A leucine stands near the start of a helix in the acyl carrier protein from Burkholderia, just after a pair of serines. This leucine, its helix and the neighbouring loops form the site addressed here by an antibody Fv. All structures and binding outcomes below come from computational prediction, and none has been measured.

The target sequence is: MTHTIDITETIHNTCRSVLGIPDLQSDEDFFERGVSSLTIVELQIQIEQLVQRQVPTSKLMAAPTVQGWSQVYREAAAS

The starting antibody is: VH: QVQLKQSGPGLVQPGGSLSITCTVSGFSGTFYGDHWVRQSPGKGLEWLGVILRSSHGLYNTPFTSRLSINKDNSKSQVFFKMNSLQSNDTAIYYCARVPNLGKPVIEYWGQGTLVTVSA VL: DIQMTQSPVILSVSPGERVSFSCRASQSIYKNVHWYQQRTNGSPRLLIKYASYLQSGIPSRFSGSGSGTDFTLSINSVESEDIADYYCQQVLMTPVTFGAGTKLELK

Folding the sequences together gives this model.
Amino acid sequence: MTHTIDITETIHNTCRSVLGIPDLQSDEDFFERGVSSLTIVELQIQIEQLVQRQVPTSKLMAAPTVQGWSQVYREAAAS
Amino acid sequence: QVQLKQSGPGLVQPGGSLSITCTVSGFSGTFYGDHWVRQSPGKGLEWLGVILRSSHGLYNTPFTSRLSINKDNSKSQVFFKMNSLQSNDTAIYYCARVPNLGKPVIEYWGQGTLVTVSA
Amino acid sequence: DIQMTQSPVILSVSPGERVSFSCRASQSIYKNVHWYQQRTNGSPRLLIKYASYLQSGIPSRFSGSGSGTDFTLSINSVESEDIADYYCQQVLMTPVTFGAGTKLELK
């Protein structure tokens, strides 16, 4: 079975589903859309179960977009 | 007709523990988090912590060593426990619910539980 | 932590007057401010969410405005039932923080 988890797609789908924002763009700032740090913690928990990676919450807070999180999780893939 | 009903008032001795049960009725669907906030004349409204849908707890820094929040979804109950109370912990304690995952606004509040810490 | 500073501490007005409540955040919170009313012996009641959105069931005399760091709650014609404490709140960043409140009283 040749199968690769698309980290960006996984993050994007999780965010749209959990936030209930089907038109969320990958470069949109979560805080500007009204997403709180509380919601980010819940998203992190769900995303990390899917991508099997763990990152510091502070890195997610510092890059609060789907694009930013994709980069953070890609950099953590070797952990 | 969502109601958050808190267990009754408490008198706690210094160094004692506080337990409050918040029971939620009239709510259907998914919810995001159950928050605890207290109110005192000296510090006003003070956020204590939250238990998220995932059952992960987040606590305000001064309380991390003595506060735990747990839940039982089958009974629609949230449990607040704080240890090592002192006189400055005298306050009205509220549970409150954020009903919407995408809009984390505290919308529903319990009636409050007056907690008095005295010898 | 994001501090929420409310002013004034007390507003004394006559019925029918327009009043405004001020709330200032210590850093930009965009529009992520919420306003609560608390009557004597009552629990907080959500009035305005996201700076300007009126909660269902709240009278239209209440309104909110602002973005960034400066926010305003207004009552365009005060009624006796509006006597209460008013609080602003942010939930954008933990810890969740409230302003110290503004007491509205009638002269």
């Amino acid at each position: 079975m040749t199968h690769t988890i698309d980290i960006t797609e996984t993050i994007h789908n999780t965010c749209r589903s959990v936030l209930g924002i089907p038109d969320l763009q990958s470069d949109e700032d979560f805080f500007e859309r009204g997403v709180s740090s509380l919601t980010i913690v819940e998203l992190q928990i769900q995303i990390e179960q899917l991508v099997q990676r763990q990152v510091p919450t502070s890195k997610l807070m510092a890059a609060p977009t789907v694009q930013g999180w994709s980069q953070v999780y890609r950099e953590a893939a070797a952990s | 007709q969502v109601q958050l009903k808190q267990s009754g008032p408490g008198l706690v001795q210094p160094g004692g523990s506080l337990s409050i049960t918040c029971t939620v009725s009239g709510f259907s669907g998914t919810f995001y988090g159950d928050h605890w906030v207290r109110q005192s004349p000296g510090k006003g409204l003070e956020w204590l912590g939250v238990i998220l849908r995932s059952s992960h707890g987040l606590y305000n820094t001064p309380f991390t060593s003595r506060l735990s929040i747990n839940k039982d979804n089958s009974k629609s109950q949230v449990f607040f426990k704080m240890n090592s109370l002192q006189s400055n912990d005298t306050a009205i304690y509220y549970c409150a619910r954020v009903p919407n995952l995408g809009k984390p606004v505290i919308e529903y509040w319990g009636q409050g539980t007056l907690v008095t810490v005295s010898a | 932590d994001i501090q929420m500073t409310q002013s004034p501490v007390i507003l004394s007005v006559s019925p029918g007057e327009r009043v405004s409540f001020s709330c200032r955040a210590s850093q930009s919170i965009y529009k992520n401010v919420h306003w609560y009313q608390q009557r004597t012996n009552g629990s907080p009641r959500l009035l305005i969410k996201y700076a300007s959105y009126l909660q269902s069931g709240i009278p239209s005399r209440f309104s909110g405005s602002g973005s960034g760091t400066d926010f305003t709650l207004s009552i365009n014609s005060v009624e006796s039932e509006d006597i209460a404490d008013y609080y602003c709140q942010q939930v954008l960043m933990t810890p969740v923080t409230f302003g110290a409140g503004t007491k509205l009283e009638l002269k």

Numbering runs sequentially along each chain and follows no antibody scheme. Antibody residues are marked heavy or light, and all others belong to the target.

In the starting model, heavy Tyr32 in CDR-H1 and the CDR-H2 loop meet the helix at Leu38, Thr39, Val41, Glu42 and Ile45. Heavy Pro104 in CDR-H3 rests against Ser36, while the light chain reaches Phe31, Glu32, Gly34, Ser37 and Leu38.

The first design changes light leucine 92 to tyrosine in CDR-L3, and the interface is predicted to be less stable. The leucine lies against Phe31 and hydrogen bonds to Ser37 through its backbone. With tyrosine the complex cannot be modelled reliably, perhaps because the larger ring does not fit. The leucine stays.

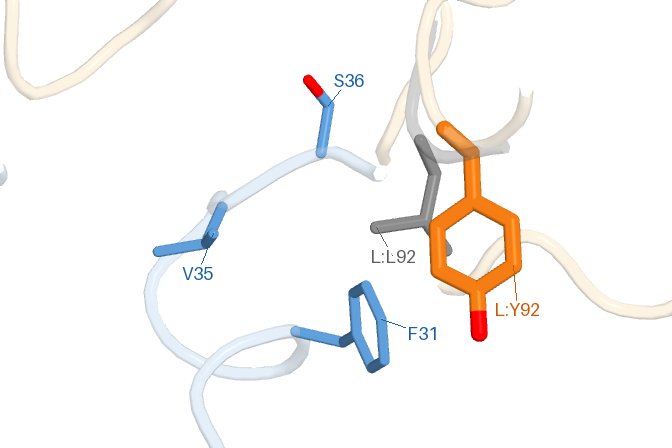
Light leucine 92 to tyrosine near Phe31, Val35 and Ser36, with the old side chain gray, the new one orange and target residues blue. In every panel, a dashed line is a polar contact in that particular model; the text counts only contacts that most of the models share.

Heavy proline 104 to leucine is likely a wash. Leucine keeps the contact with Ser36 and reaches Leu38, as do heavy Val50 and Leu58, but a hydrogen bond from light Leu92 to Ser37 disappears. The gains and loss may cancel, and the starting design stands.

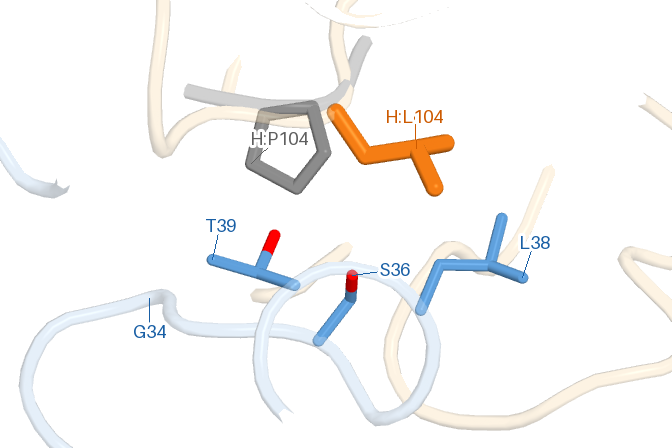
Heavy proline 104 to leucine, with Gly34, Ser36, Leu38 and Thr39.

Heavy proline 104 to aspartate, together with light valine 91 to phenylalanine, brings a predicted gain in affinity. Where proline only touches Ser36, aspartate hydrogen bonds to its backbone and to the side chains of Ser36 and Thr39. A carboxylate suits the start of a helix, where hydroxyls and backbone amides offer donors. In CDR-L3, phenylalanine covers Ser36 and Leu38, which valine only grazes. Light Asn32 and Leu92 each give up a hydrogen bond. The credit cannot be divided, and both substitutions are carried forward.

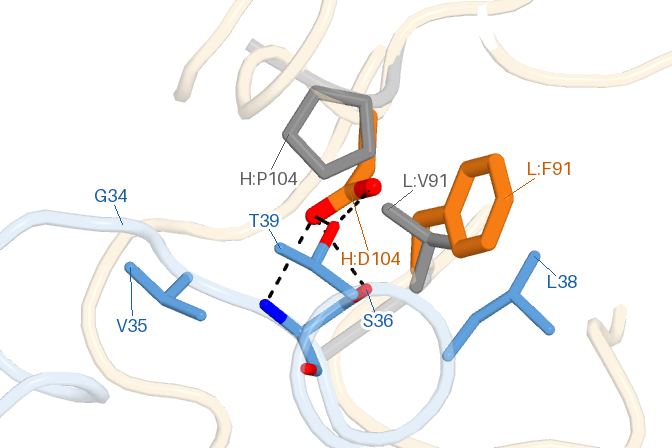
Heavy proline 104 to aspartate and light valine 91 to phenylalanine, with Gly34, Val35, Ser36, Leu38 and Thr39.

Changing heavy leucine 52 to phenylalanine in CDR-H2 makes the predicted hold on the target much looser. Either side chain touches Leu38, but with the ring present, heavy Val50 leaves Leu38, heavy Ser54 loses its hydrogen bond to Glu42, and heavy His56 leaves Ile45. In these surroundings the extra bulk seems to displace the loop, and the substitution is dropped.

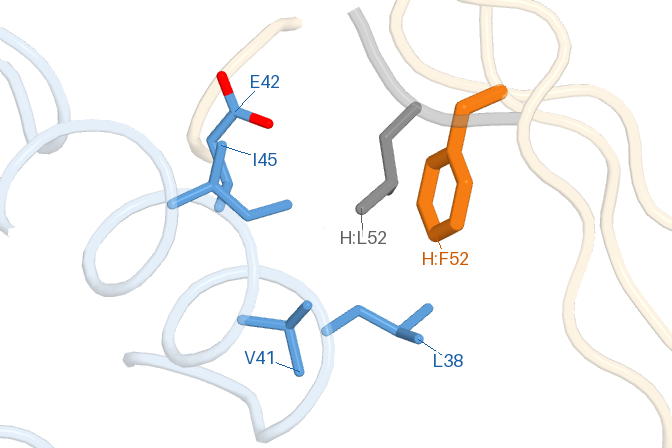
Heavy leucine 52 to phenylalanine, with Leu38, Val41, Glu42 and Ile45.

Compared with the best design so far, heavy glycine 57 to alanine is predicted to bind about equally well. Neither residue makes lasting contact with the target from this CDR-H2 position, so the methyl group has little to offer. Glycine is retained.

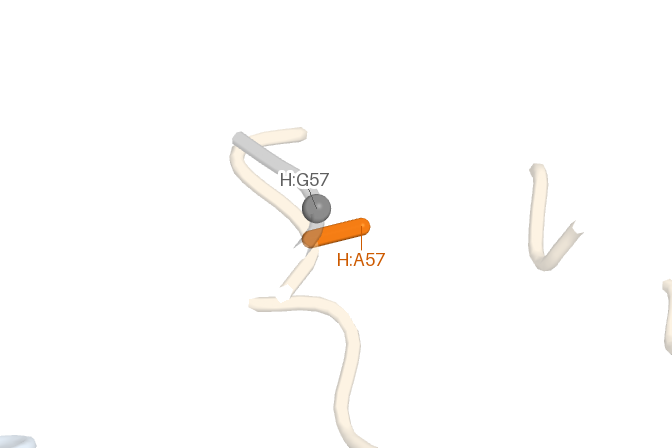
Heavy glycine 57 to alanine, with no target residue near enough to be drawn.

With heavy aspartate 104 changed to tyrosine and light methionine 93 to valine, the antibody is expected to underperform the best design so far. Tyrosine leans on Ser36 and Leu38 but makes none of the aspartate's hydrogen bonds. Valine, in CDR-L3, sits closer to Ser37 than methionine does. The lost polar bonds are a plausible cause, although the pair does not isolate them. Neither change is kept.

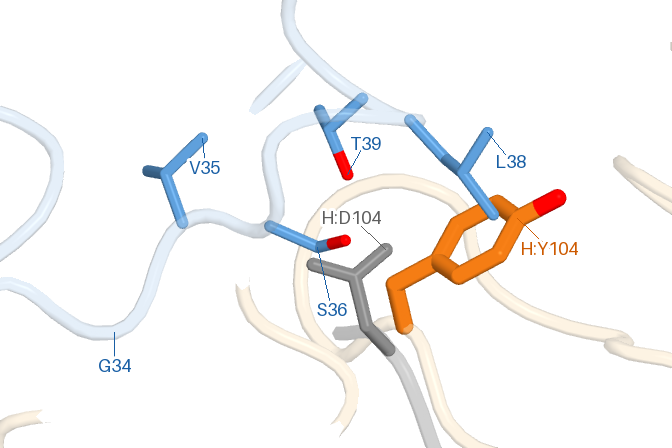
Heavy aspartate 104 to tyrosine, with Gly34, Val35, Ser36, Leu38 and Thr39.

After heavy aspartate 104 to phenylalanine alone, the predicted interface is far less stable. No dependable arrangement of the complex emerges. Phenylalanine is bulky and cannot accept the hydrogen bonds from Ser36 and Thr39, which supports the inference that aspartate's size and polarity suit this spot. Aspartate stays.

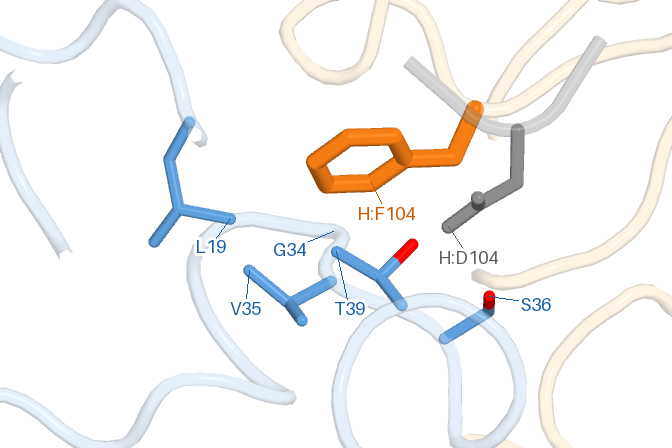
Heavy aspartate 104 to phenylalanine, with Leu19, Gly34, Val35, Ser36 and Thr39.

Heavy tyrosine 32 to leucine, paired with light threonine 94 to glycine, is likely an improvement. In the best design so far, the tyrosine no longer holds its original contacts, whereas leucine settles against Thr39 and Glu42. Light position 94 bonds to Ser37 through its backbone, which glycine can still do. Heavy Trp47 in the framework now meets Leu38 as heavy Val50 and Leu52 leave it, and heavy Leu52 reaches Val41. The smaller residues may let the helix seat differently, and both are carried forward.

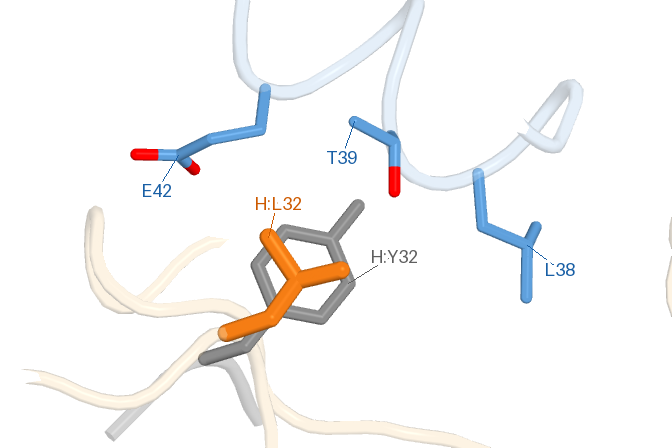
Heavy tyrosine 32 to leucine, with Leu38, Thr39 and Glu42.

Heavy aspartate 104 to threonine, with light asparagine 32 to leucine in CDR-L1, gives a large predicted loss of affinity. Threonine bonds to the backbone of Gly34 and touches Val35 and Ser36, but the hydrogen bonds to Ser36 and Thr39 vanish. Leucine touches Gly34 but cannot replace the asparagine's bond to the backbone of Phe31, present again in the best design so far. Light Tyr50 in CDR-L2 also lets go of Gly34. Either substitution could be responsible, and both are discarded.

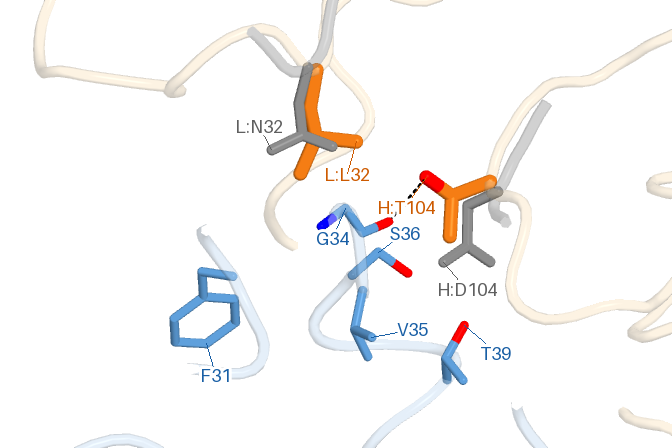
Heavy aspartate 104 to threonine and light asparagine 32 to leucine, with Phe31, Gly34, Val35, Ser36 and Thr39.

Changing heavy glycine 102 to serine and light tyrosine 30 to asparagine loosens the predicted hold. In CDR-H3, serine forms a backbone hydrogen bond with Leu19, which glycine only brushes. In CDR-L1, asparagine largely gives up the tyrosine's contact with Phe31 and Glu32, and light Asn32 loses its bond to Phe31. These losses may outweigh the new bond, and the pair is set aside.

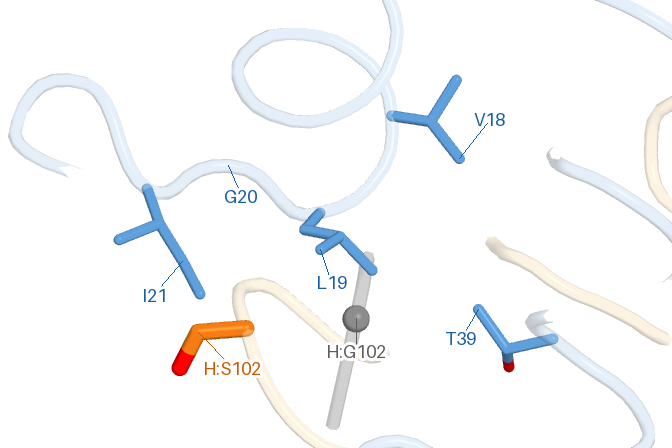
Heavy glycine 102 to serine, with Val18, Leu19, Gly20, Ile21 and Thr39.

Against the best design so far, heavy leucine 58 to tyrosine with heavy leucine 101 to methionine is predicted to bind worse. Methionine reaches from CDR-H3 to Val18 and Glu42, where leucine only skims the target. Tyrosine, in CDR-H2, keeps Val41 but loses Leu38, and heavy Trp47 and Leu52 also lose helix contacts. Heavy Val50 returns to Leu38, but the nonpolar fit seems poorer overall. Both leucines stay.

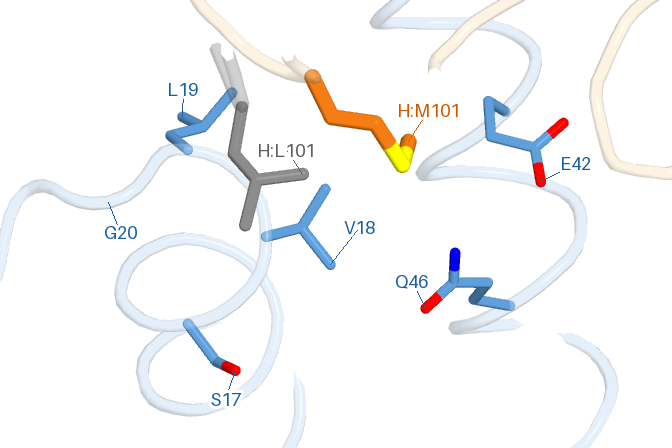
Heavy leucine 101 to methionine, with Ser17, Val18, Leu19, Gly20, Glu42 and Gln46.

With light asparagine 32 changed to phenylalanine and light valine 96 to alanine, the antibody is expected to fall far short of the best design so far. The complex cannot be placed with confidence, so there are no new contacts to read. The ring cannot supply the asparagine's hydrogen bond to Phe31, and alanine shortens a CDR-L3 side chain at the fringe of Leu38. Either might matter, and neither is kept.

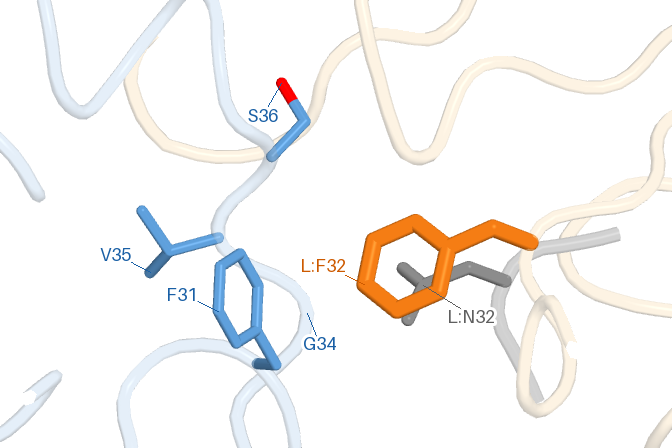
Light asparagine 32 to phenylalanine, with Phe31, Gly34, Val35 and Ser36.

After heavy leucine 58 to aspartate and light tyrosine 30 to phenylalanine, the predicted interface is less stable. Phenylalanine preserves the contacts with Phe31 and Glu32. Aspartate still touches Leu38 but loses Val41, and heavy Trp47 parts from Leu38. A charge beside this nonpolar patch is the likelier culprit, though it is not tested alone. The pair is dropped.

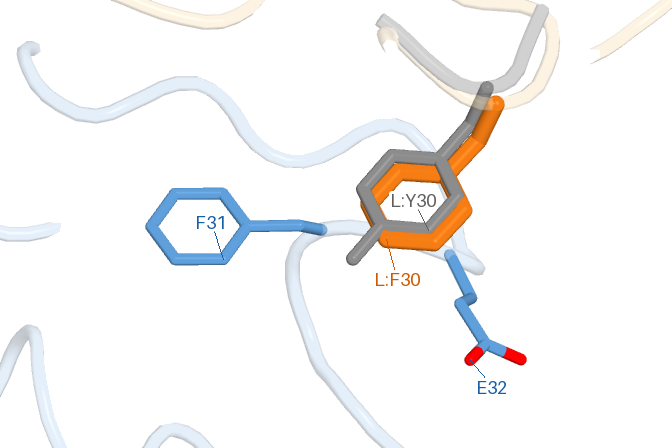
Light tyrosine 30 to phenylalanine, with Phe31 and Glu32.

Heavy lysine 103 to aspartate, with light tyrosine 30 to arginine, is likely a setback. Arginine forms salt bridges with Asp29 and Glu32 but abandons Phe31, and light Asn32 loses its bond there. In CDR-H3, aspartate loses the lysine's faint contact with Arg33 and Gly34. Salt bridges exposed to water often contribute little, which may be why they do not compensate. Neither substitution is retained.

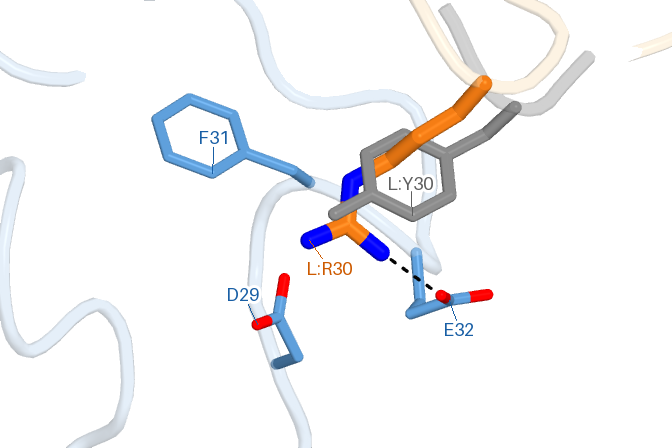
Light tyrosine 30 to arginine, with Asp29, Phe31 and Glu32.

Heavy leucine 52 to phenylalanine, tried again on the current best design, gives a predicted gain in affinity. Leucine touches Val41 and Glu42, while the ring spans Leu38, Thr39 and Glu42. Heavy His56 gains a hydrogen bond to Glu42, heavy Asn100 bonds to the backbone of Val18, and heavy Leu32 reaches Leu19. Light Tyr30 loses its contacts, and heavy Ser54 its backbone bond to Glu42.

The earlier attempt differs only in having heavy Tyr32 and light Thr94, so the outcome depends on one or both of those positions. Plausibly, the smaller heavy Leu32 leaves room for the ring. Phenylalanine is carried forward.

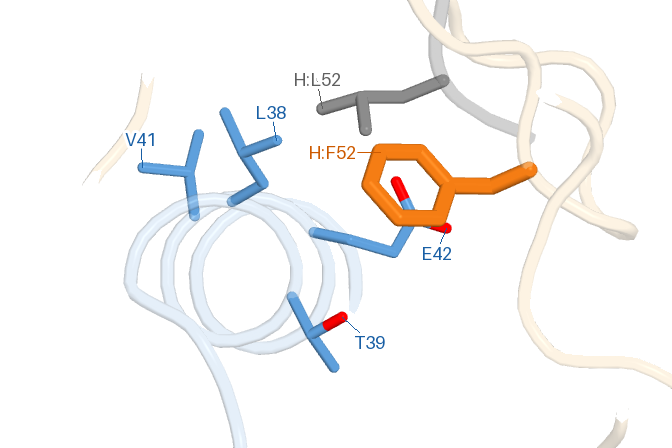
Heavy leucine 52 to phenylalanine, with Leu38, Thr39, Val41 and Glu42.

Changing heavy histidine 56 to aspartate in CDR-H2 makes the predicted hold much looser. Histidine bonds to Glu42 and lies against Ile45, whereas aspartate does neither and is probably repelled by the glutamate. Heavy Ser55 picks up a bond to Glu42, but heavy Leu58 loses Leu38 and heavy Asn100 loses Val18. Histidine stays.

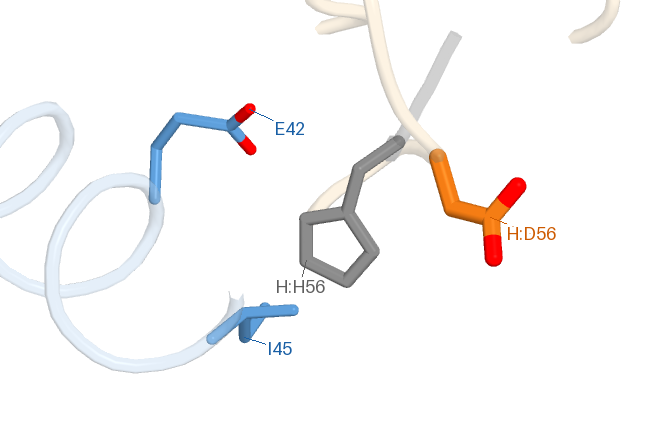
Heavy histidine 56 to aspartate, with Glu42 and Ile45.

Relative to the best design so far, heavy arginine 53 to alanine with light tyrosine 30 to leucine is predicted to bind about as well. The CDR-H2 arginine only skirts Ser17 and Val18, and alanine makes no lasting contact. Leucine reaches Phe31, which the tyrosine has left, while heavy Leu32 and Asn100 lose Leu19 and Val18, respectively. The exchange seems even, and the pair is not adopted.

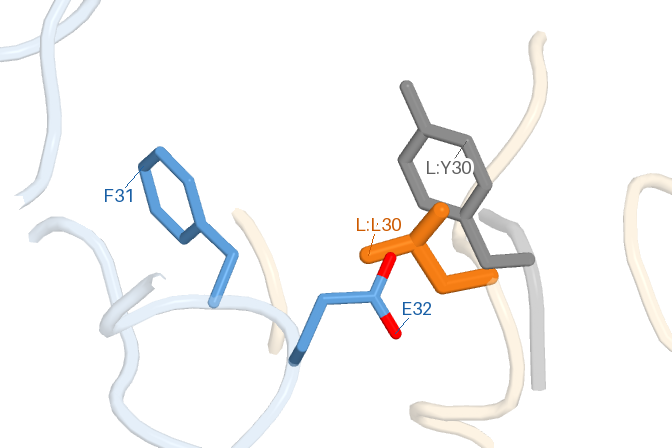
Light tyrosine 30 to leucine, with Phe31 and Glu32.

With heavy serine 28 changed to threonine and heavy histidine 56 to aspartate, the antibody is expected to perform far below the best design so far. Neither serine nor threonine engages the target from this CDR-H1 position. Aspartate again forfeits Glu42 and Ile45, and heavy Phe52 loses Thr39. Since aspartate alone gives a similarly large predicted loss, it probably accounts for this one. Both are discarded.

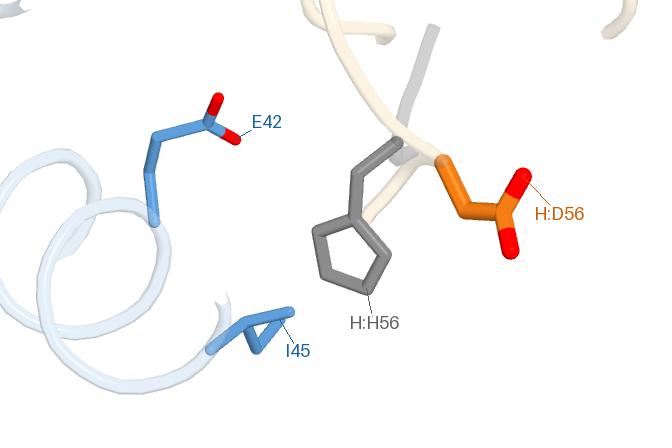
Heavy histidine 56 to aspartate, with Glu42 and Ile45.

The best design overall carries heavy Leu32, Phe52 and Asp104 with light Phe91 and Gly94. Its interface is modelled with confidence, and it is predicted to bind far better than the starting antibody.

Its sequence is: VH: QVQLKQSGPGLVQPGGSLSITCTVSGFSGTFLGDHWVRQSPGKGLEWLGVIFRSSHGLYNTPFTSRLSINKDNSKSQVFFKMNSLQSNDTAIYYCARVPNLGKDVIEYWGQGTLVTVSA VL: DIQMTQSPVILSVSPGERVSFSCRASQSIYKNVHWYQQRTNGSPRLLIKYASYLQSGIPSRFSGSGSGTDFTLSINSVESEDIADYYCQQFLMGPVTFGAGTKLELK

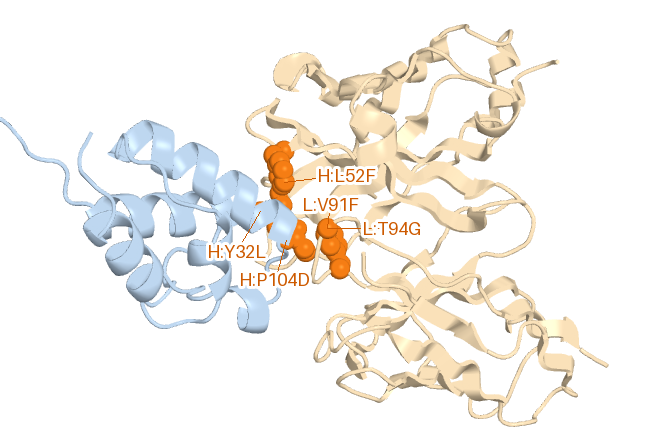
The whole final complex, with the target pale blue, the antibody pale orange and the side chains that differ from the start as orange spheres.

For this target, the predictions favor a nonpolar cradle around Leu38 and the adjoining helix face, formed by heavy Trp47, Phe52 and Leu58 and light Phe91. The ring at heavy 52 helps only in the background with heavy Leu32 and light Gly94. Beside this cradle, they favor aspartate at heavy 104 to bond with Ser36 and Thr39, and hydrogen bond donors facing Glu42, supplied by heavy Ser54 and His56. Light Leu92 suits Phe31, while the backbone at light 92 and 94 holds Ser37. CDR-H3 and light Tyr50 add bonds to the target's exposed backbone.

The predictions argue against aspartate at heavy 56, an aromatic ring at heavy 104 and tyrosine at light 92. On weaker evidence from paired substitutions, they also favor keeping leucine at heavy 58 and asparagine at light 32, and they show no net benefit from salt bridges to Asp29 and Glu32.